We began with a minibinder of 76 residues, modelled against LptA, a lipopolysaccharide export protein from Gammaproteobacteria.

The starting design: NGVYPLGPRSFEEQLPEGADEEEAEAQYRQNLENLREVFAARRERAGDTEESREQLRRFEEETRRGYEEWLRRRRQ

The target: MPMPRSAFRRLFGVALLCIAPTTIALESDRKQPIYIDADRVELDEAKGLNTYSGSVVVVQGTMQINADRLVIHTADRKPTRYVATGTPARYKQQPNPDEGDVVGTGNTIEYRVSEKKLYLRGDAHITRQGDVFQGDRLVYDTARDLVSGSGGQGGRIRMIIQPQDSEQ

Co-folded model of the target and the binder:
Amino acid sequence: MPMPRSAFRRLFGVALLCIAPTTIALESDRKQPIYIDADRVELDEAKGLNTYSGSVVVVQGTMQINADRLVIHTADRKPTRYVATGTPARYKQQPNPDEGDVVGTGNTIEYRVSEKKLYLRGDAHITRQGDVFQGDRLVYDTARDLVSGSGGQGGRIRMIIQPQDSEQ
Amino acid sequence: NGVYPLGPRSFEEQLPEGADEEEAEAQYRQNLENLREVFAARRERAGDTEESREQLRRFEEETRRGYEEWLRRRRQ
Repeated sequence: MPMPRSAFRRLFGVALLCIAPTTIALESDRKQPIYIDADRVELDEAKGLNTYSGSVVVVQGTMQINADRLVIHTADRKPTRYVATGTPARYKQQPNPDEGDVVGTGNTIEYRVSEKKLYLRGDAHITRQGDVFQGDRLVYDTARDLVSGSGGQGGRIRMIIQPQDSEQ
Repeated sequence: NGVYPLGPRSFEEQLPEGADEEEAEAQYRQNLENLREVFAARRERAGDTEESREQLRRFEEETRRGYEEWLRRRRQ
């Protein structure tokens, strides 16, 4: 049976890459629905607190959070602040389709919606485009795709550049 | 227990201003993918139950209904 075995993935009409560039994926994610899986939830509208506990998973577009506990602060039924805690809590997002994920871990990860910033505290690590950042307190600016250390006494950042072991 | 939605209530709120039908279809597919990802994580953790499958179907139908309603309004 001589079938030429070329690896054709015949996906015709492949839309051809009509990817509209530069819709920043981080901004697009913010408009998308948030889905939260947890063992337990407590909704306290009078206090503006939604508390999720037990193997929490959050998905919003390309963004994902894994934690033991999540508290979402709301005002007028809109999220204003997310506080995830875990051992560690983990955040992942793809800021650009052509780039790898940004991954962050820490004992606490706080996202402040109006600032568009993630604050990672307690053995914090961020990996971005292969670079590793470590510190007691790290800040990821999601609007600018920038990692920095938070202020305050003792906030130091260590950058660890991993050797590119892609070899030939 | 279960999957809890939060955020924009209508399909229109999820789209950029002036979105066309191609953009809306892409958003709809992304919404389904995200739903299936969350429920896959739930199956890994808590097993594949009929209750979980029914919940996924309800969310998928709500998602489809919002998309189809947006299409209907635009095509008037």

Every structure here was computed, and every binding effect was predicted from those models rather than measured.

The binder laid a short strand alongside a strand of the target, with backbone hydrogen bonds from its Tyr4 and Leu6 to target Ile36 and Ile34. Its first helix covered target Tyr35, Val57 and Val59, and brought arginines up to the target's acidic Asp37 and Asp39. Each round modified the best design so far, the incumbent, and was judged against it.

## Round 1: L6F

Leu6, in the binder's strand, nestled among target Ile34, Ile36, Ile72 and Pro79. Phenylalanine was predicted to be tolerated there, without a gain, so leucine stayed. The ring kept the backbone hydrogen bond and traded target Ile36 for Thr74, apparently an even exchange.

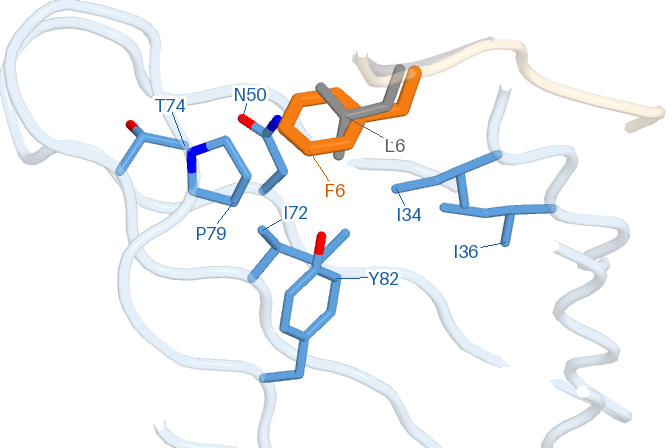
L6F near target Ile34, Ile36, Ile72 and Pro79, with the old side chain gray, the new one orange and target residues blue. Throughout, dashed lines are the polar contacts of just the one model drawn; the description keeps to bonds found in a majority of the models.

## Round 2: A41R and R42Y

In the binder's first helix, Ala41 touched target Val57, and Arg42 formed a salt bridge with target Asp37. Arginine and tyrosine in their places ranked worse and were dropped. The variant could not be placed reliably. Crowding at position 41 or lost charge at 42 might have been responsible.

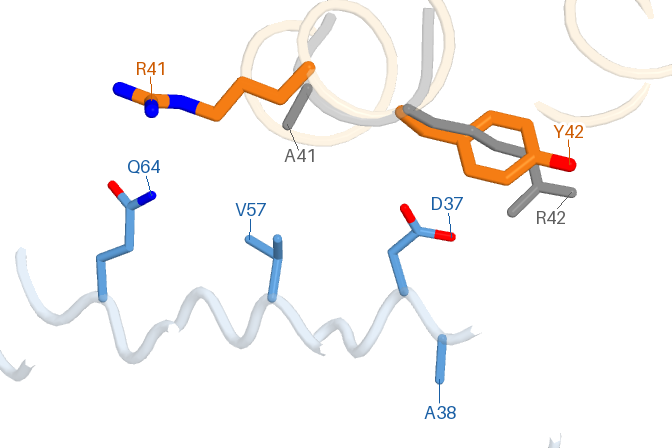
A41R and R42Y laid onto the earlier pose, near target Asp37 and Val57.

## Round 3: V38M

Binder Val38 lay against target Tyr35 and Val59. With methionine, the modelled interaction hardly changed, and valine remained. The longer chain reached the same partners while neighboring contacts slipped, suggesting that valine already covered this hydrophobic patch adequately.

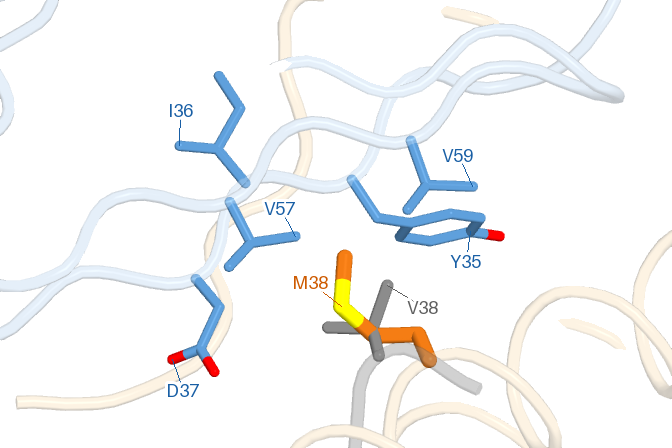
V38M beside target Tyr35 and Val59.

## Round 4: R45M

Binder Arg45 made salt bridges with target Asp37 and Asp39 and touched Ser55. Its replacement by methionine came out far behind in the prediction and was discarded. No dependable binding arrangement emerged. Methionine is long and flexible but neutral, so the likely loss was arginine's pairing with the acids.

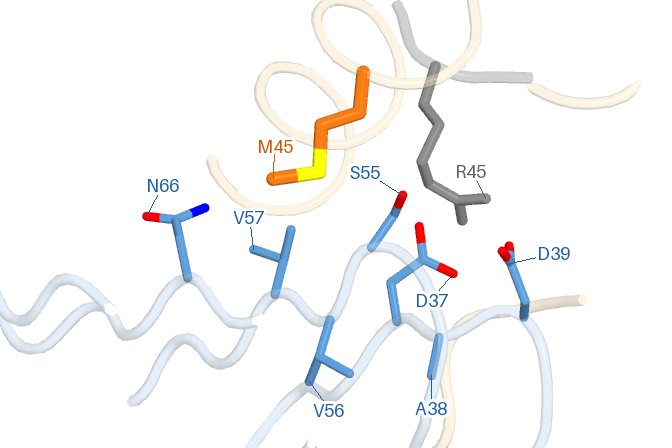
R45M with target Asp37, Asp39 and Ser55.

## Round 5: Q14E and R42I

Gln14, in a binder loop, rested on target Pro33, while binder Arg42 paired with target Asp37. With glutamate and isoleucine, the modelled interaction got much weaker, and the incumbent stood. The variant's placement was uncertain. Both replacements made the binder more negative, plausibly a poor match for this partly acidic site, but their effects could not be separated.

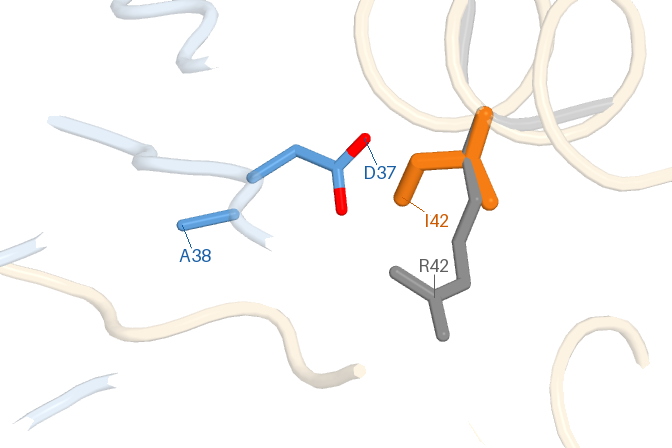
R42I superimposed on the earlier pose, beside target Asp37 and Ala38.

## Round 6: P8I

Binder Pro8 sat just beyond the strand, touching target Gln32. Isoleucine ranked about level and was not adopted. It found no steady partner. Binder Arg9 gained contact with target Lys31 as binder Asn31 left target Pro33, so gains and losses may have cancelled.

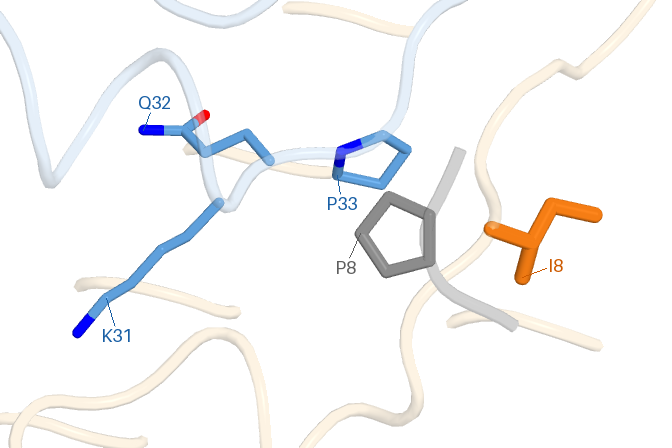
P8I near target Lys31, Gln32 and Pro33.

## Round 7: Q55E

Gln55, on the binder's second helix, had no lasting contact with the target. Glutamate was predicted to be advantageous, and Q55E entered the incumbent. It had no target partner either, and binder Pro5 lost its contact with target Tyr35. The contacts did not explain this gain.

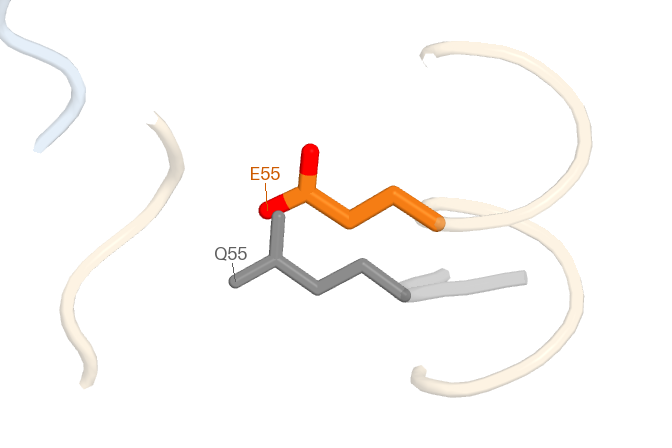
Q55E, with no target residue close enough to draw.

## Round 8: S52A

Ser52, on that same helix, also lay clear of the target. Alanine left the prediction essentially unchanged and was set aside. It stayed off the interface. Binder Pro5 regained target Tyr35, perhaps offsetting the loss of binder Arg42's salt bridge and of some packing by binder Leu6.

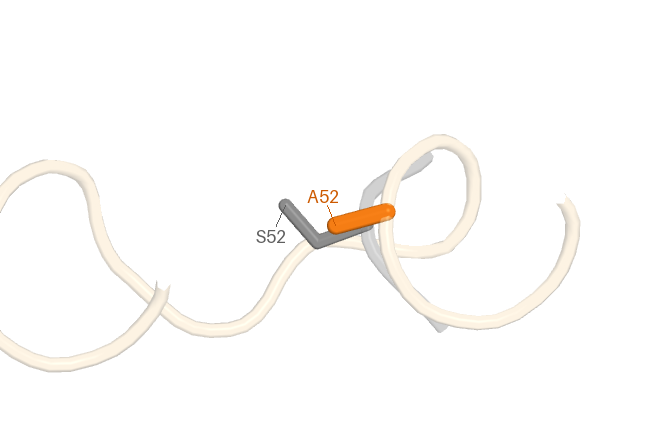
S52A, with no target residue nearby.

## Round 9: Y4N

Back on the binder's strand, Tyr4 laid its ring against target Val41 and Tyr52. The modelled interaction got weaker with asparagine, so tyrosine was retained. Asparagine kept the backbone bond to target Ile36 and even hydrogen bonded to Tyr52, but it lost Val41, and the backbone bond between binder Gly2 and target Ala38 disappeared. A small polar group probably could not replace the ring's broad packing.

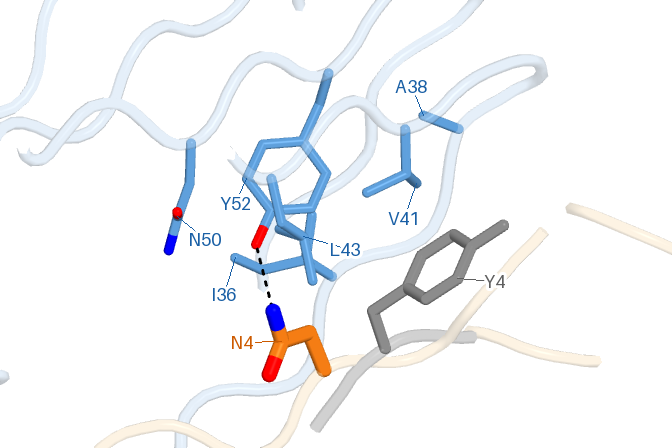
Y4N among target Ile36, Val41 and Tyr52.

## Round 10: Q14E and N34T

Binder Gln14 touched target Pro33. Binder Asn34 met target Tyr35, Val59 and Gly61, hydrogen bonding to that glycine's backbone. Glutamate and threonine together came out behind in the prediction, and neither was kept. Glu14 still reached Pro33, but Thr34 held only Tyr35. The missing hydrogen bond may have mattered, though the added charge could also have contributed.

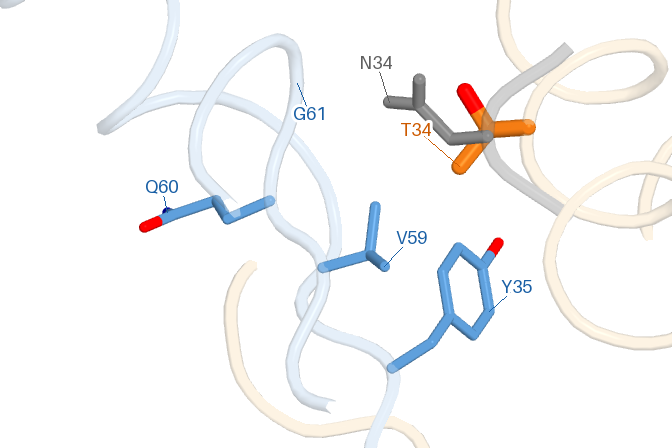
N34T near target Tyr35, Val59 and Gly61.

## Round 11: L35E and R45F

Binder Leu35 leaned on target Tyr35, and binder Arg45 engaged target Asp37 and Ser55. Glutamate and phenylalanine were predicted to be severely damaging, leaving the incumbent in place. The model found no trustworthy fit. As in round 4, position 45 had lost its positive charge, and an acid against the target's aromatic ring may have added to the cost.

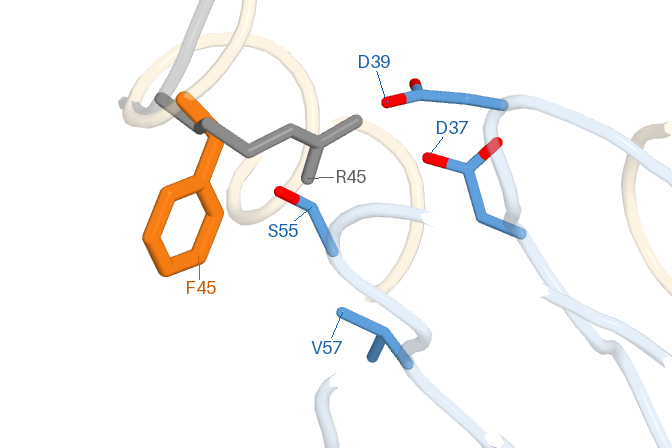
R45F laid onto the earlier pose, near target Asp37, Asp39 and Ser55.

## Round 12: Q27R and Q30R

On the binder's first helix, Gln27 hydrogen bonded to target Gln32, and Gln30 grazed target Gly61. Arginines at both positions ranked much the same and were not carried forward. Arg27 rested against Gln32 without the hydrogen bond, and Arg30 only brushed it. Neither formed a salt bridge, which may be why the extra charge brought nothing.

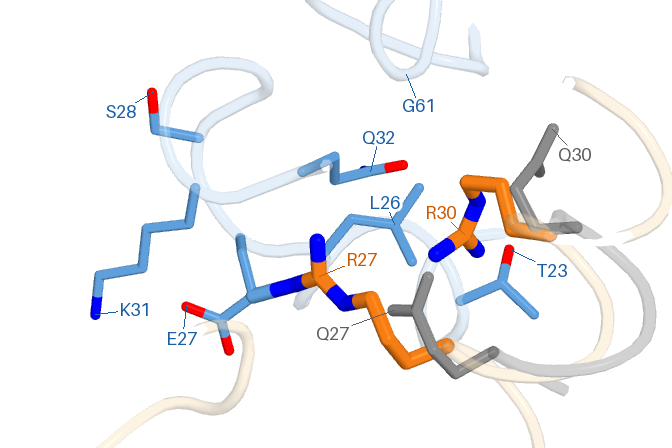
Q27R and Q30R near target Lys31, Gln32 and Gly61.

## Round 13: E13D

Glu13, in the binder's loop, made only glancing contact with target Lys31. Shortening it to aspartate ranked worse, so glutamate stayed. Asp13 kept both the charge and that faint contact. Binder Leu6 lost target Ile36, but that had also happened in neutral rounds, so the cause remained unclear.

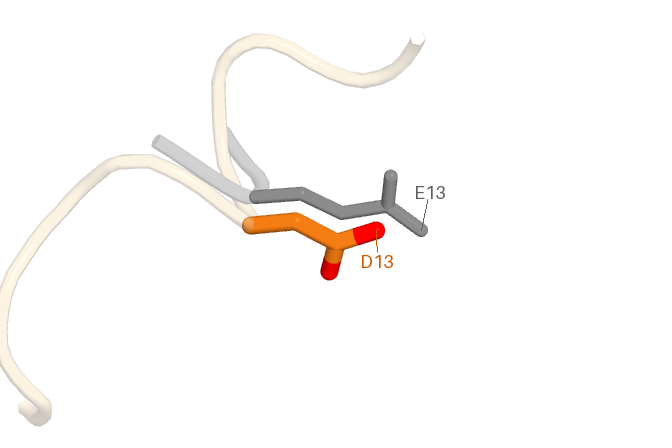
E13D, with no target residue within drawing distance.

## Round 14: P5V

Pro5, within the binder's strand, now only skimmed target Ile34. With valine the modelled interaction got stronger, and P5V joined Q55E in the incumbent. Val5 settled against target Tyr35, although binder Val3 left that ring and binder Gly2 lost its bond to target Ala38. Valine suits strands much better than proline does, so backbone geometry and packing may both have helped.

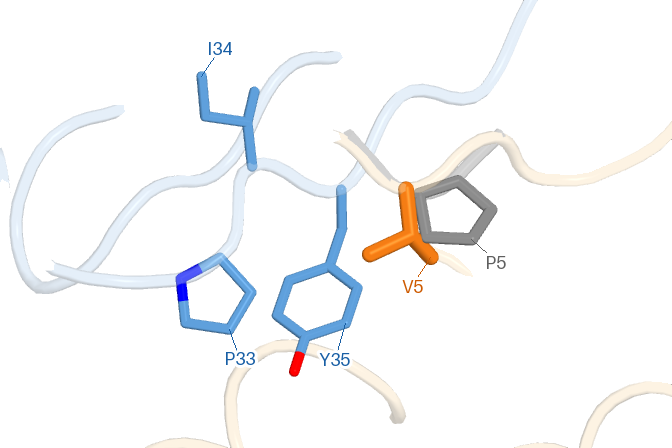
P5V beside target Pro33, Ile34 and Tyr35.

## Round 15: R74K

Arg74, near the end of the binder's second helix, had no regular target partner. Lysine was predicted to be tolerated but no better, and arginine remained. Lysine made no steady contact either, and preserving a charge away from the interface presumably changed little.

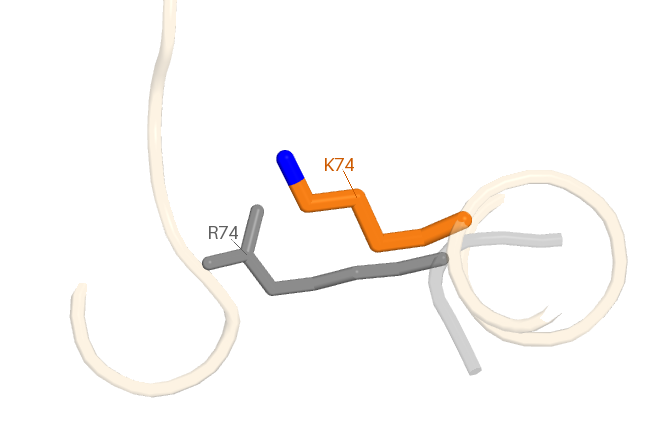
R74K, with no target residue in range.

## Round 16: A26R and S52A

Neither Ala26 nor Ser52, on the binder's first and second helices, consistently touched the target. Arginine and alanine came out ahead in the prediction, and both were kept. The new side chains also lacked target partners. Elsewhere, target Asp39 gained a backbone bond to binder Asn1 and packing from binder Arg45, while binder Arg42 lost its salt bridge. S52A alone had been neutral, hinting at Arg26 or the combination, but that test used an earlier incumbent.

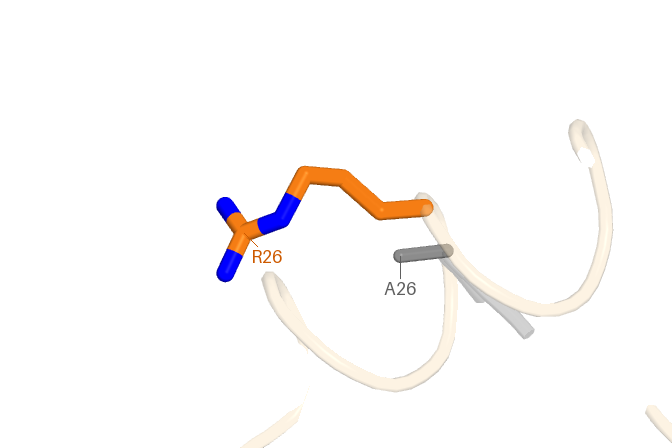
A26R, with no target residue near enough to show.

## Round 17: Q14I and N34S

Binder Gln14 still touched target Pro33, while binder Asn34 met target Tyr35 and Val59 and bonded to the Gly61 backbone. Isoleucine and serine ranked better, and this variant became the incumbent. Ile14 covered both Gln32 and Pro33 of the target. Ser34 kept Tyr35 and the hydrogen bond that threonine had lost. Binder Gln27 and Gln30 gained hydrogen bonds to target Gln32 and Gly61, respectively, though binder Asn1 lost its backbone bond. Broader loop packing, a compact hydrogen bond donor, or both could account for the gain.

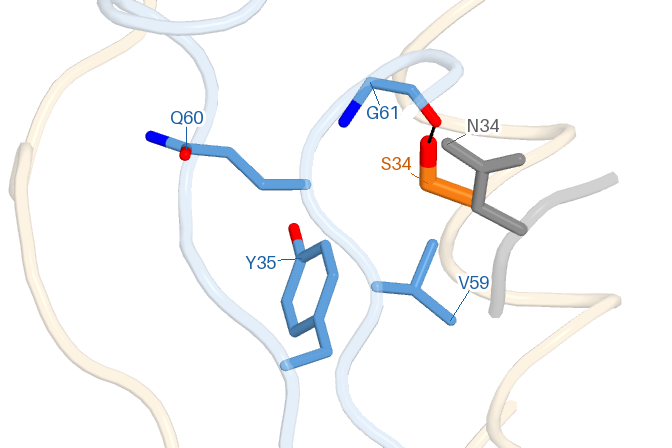
N34S beside target Tyr35, Val59 and Gly61.

## The resulting design

The best design carried P5V, Q14I, A26R, N34S, S52A and Q55E. It ranked far better than the start, with a confidently predicted interface.

Its sequence: NGVYVLGPRSFEEILPEGADEEEAERQYRQNLESLREVFAARRERAGDTEEAREELRRFEEETRRGYEEWLRRRRQ

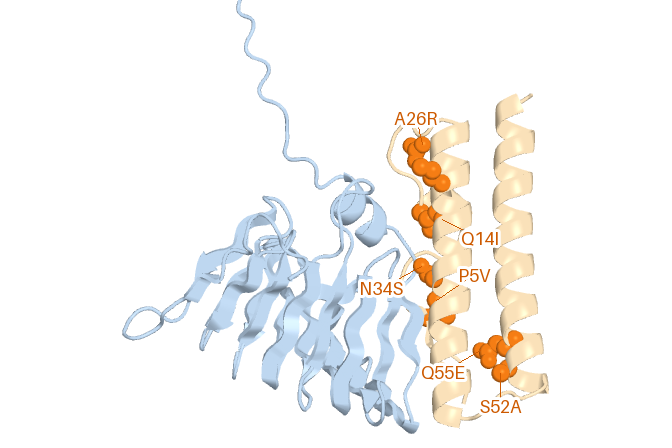
The whole final complex, with the target pale blue, the binder pale orange and side chains that differ from the start as orange spheres.

So what did this target want? The predictions favored a binder strand paired with target Ile34 and Ile36, carrying an aromatic ring at position 4, valine at 5 and a sizeable hydrophobic residue at 6. Around target Tyr35 and Val59, the favored designs kept nonpolar side chains at binder positions 35 and 38. They also combined a hydrophobic residue at 14, over target Pro33, with a small donor at 34 that could reach the target's Gly61 backbone.

Most clearly, the predictions favored arginine at binder position 45, facing target Asp37 and Asp39. They argued against removing that charge, exchanging binder Tyr4 for a small polar residue, or shortening binder Glu13. Acids at binder positions 14 and 35, bulk at 41, threonine at 34 and loss of Arg42 also looked best avoided, though each was tested only alongside another replacement.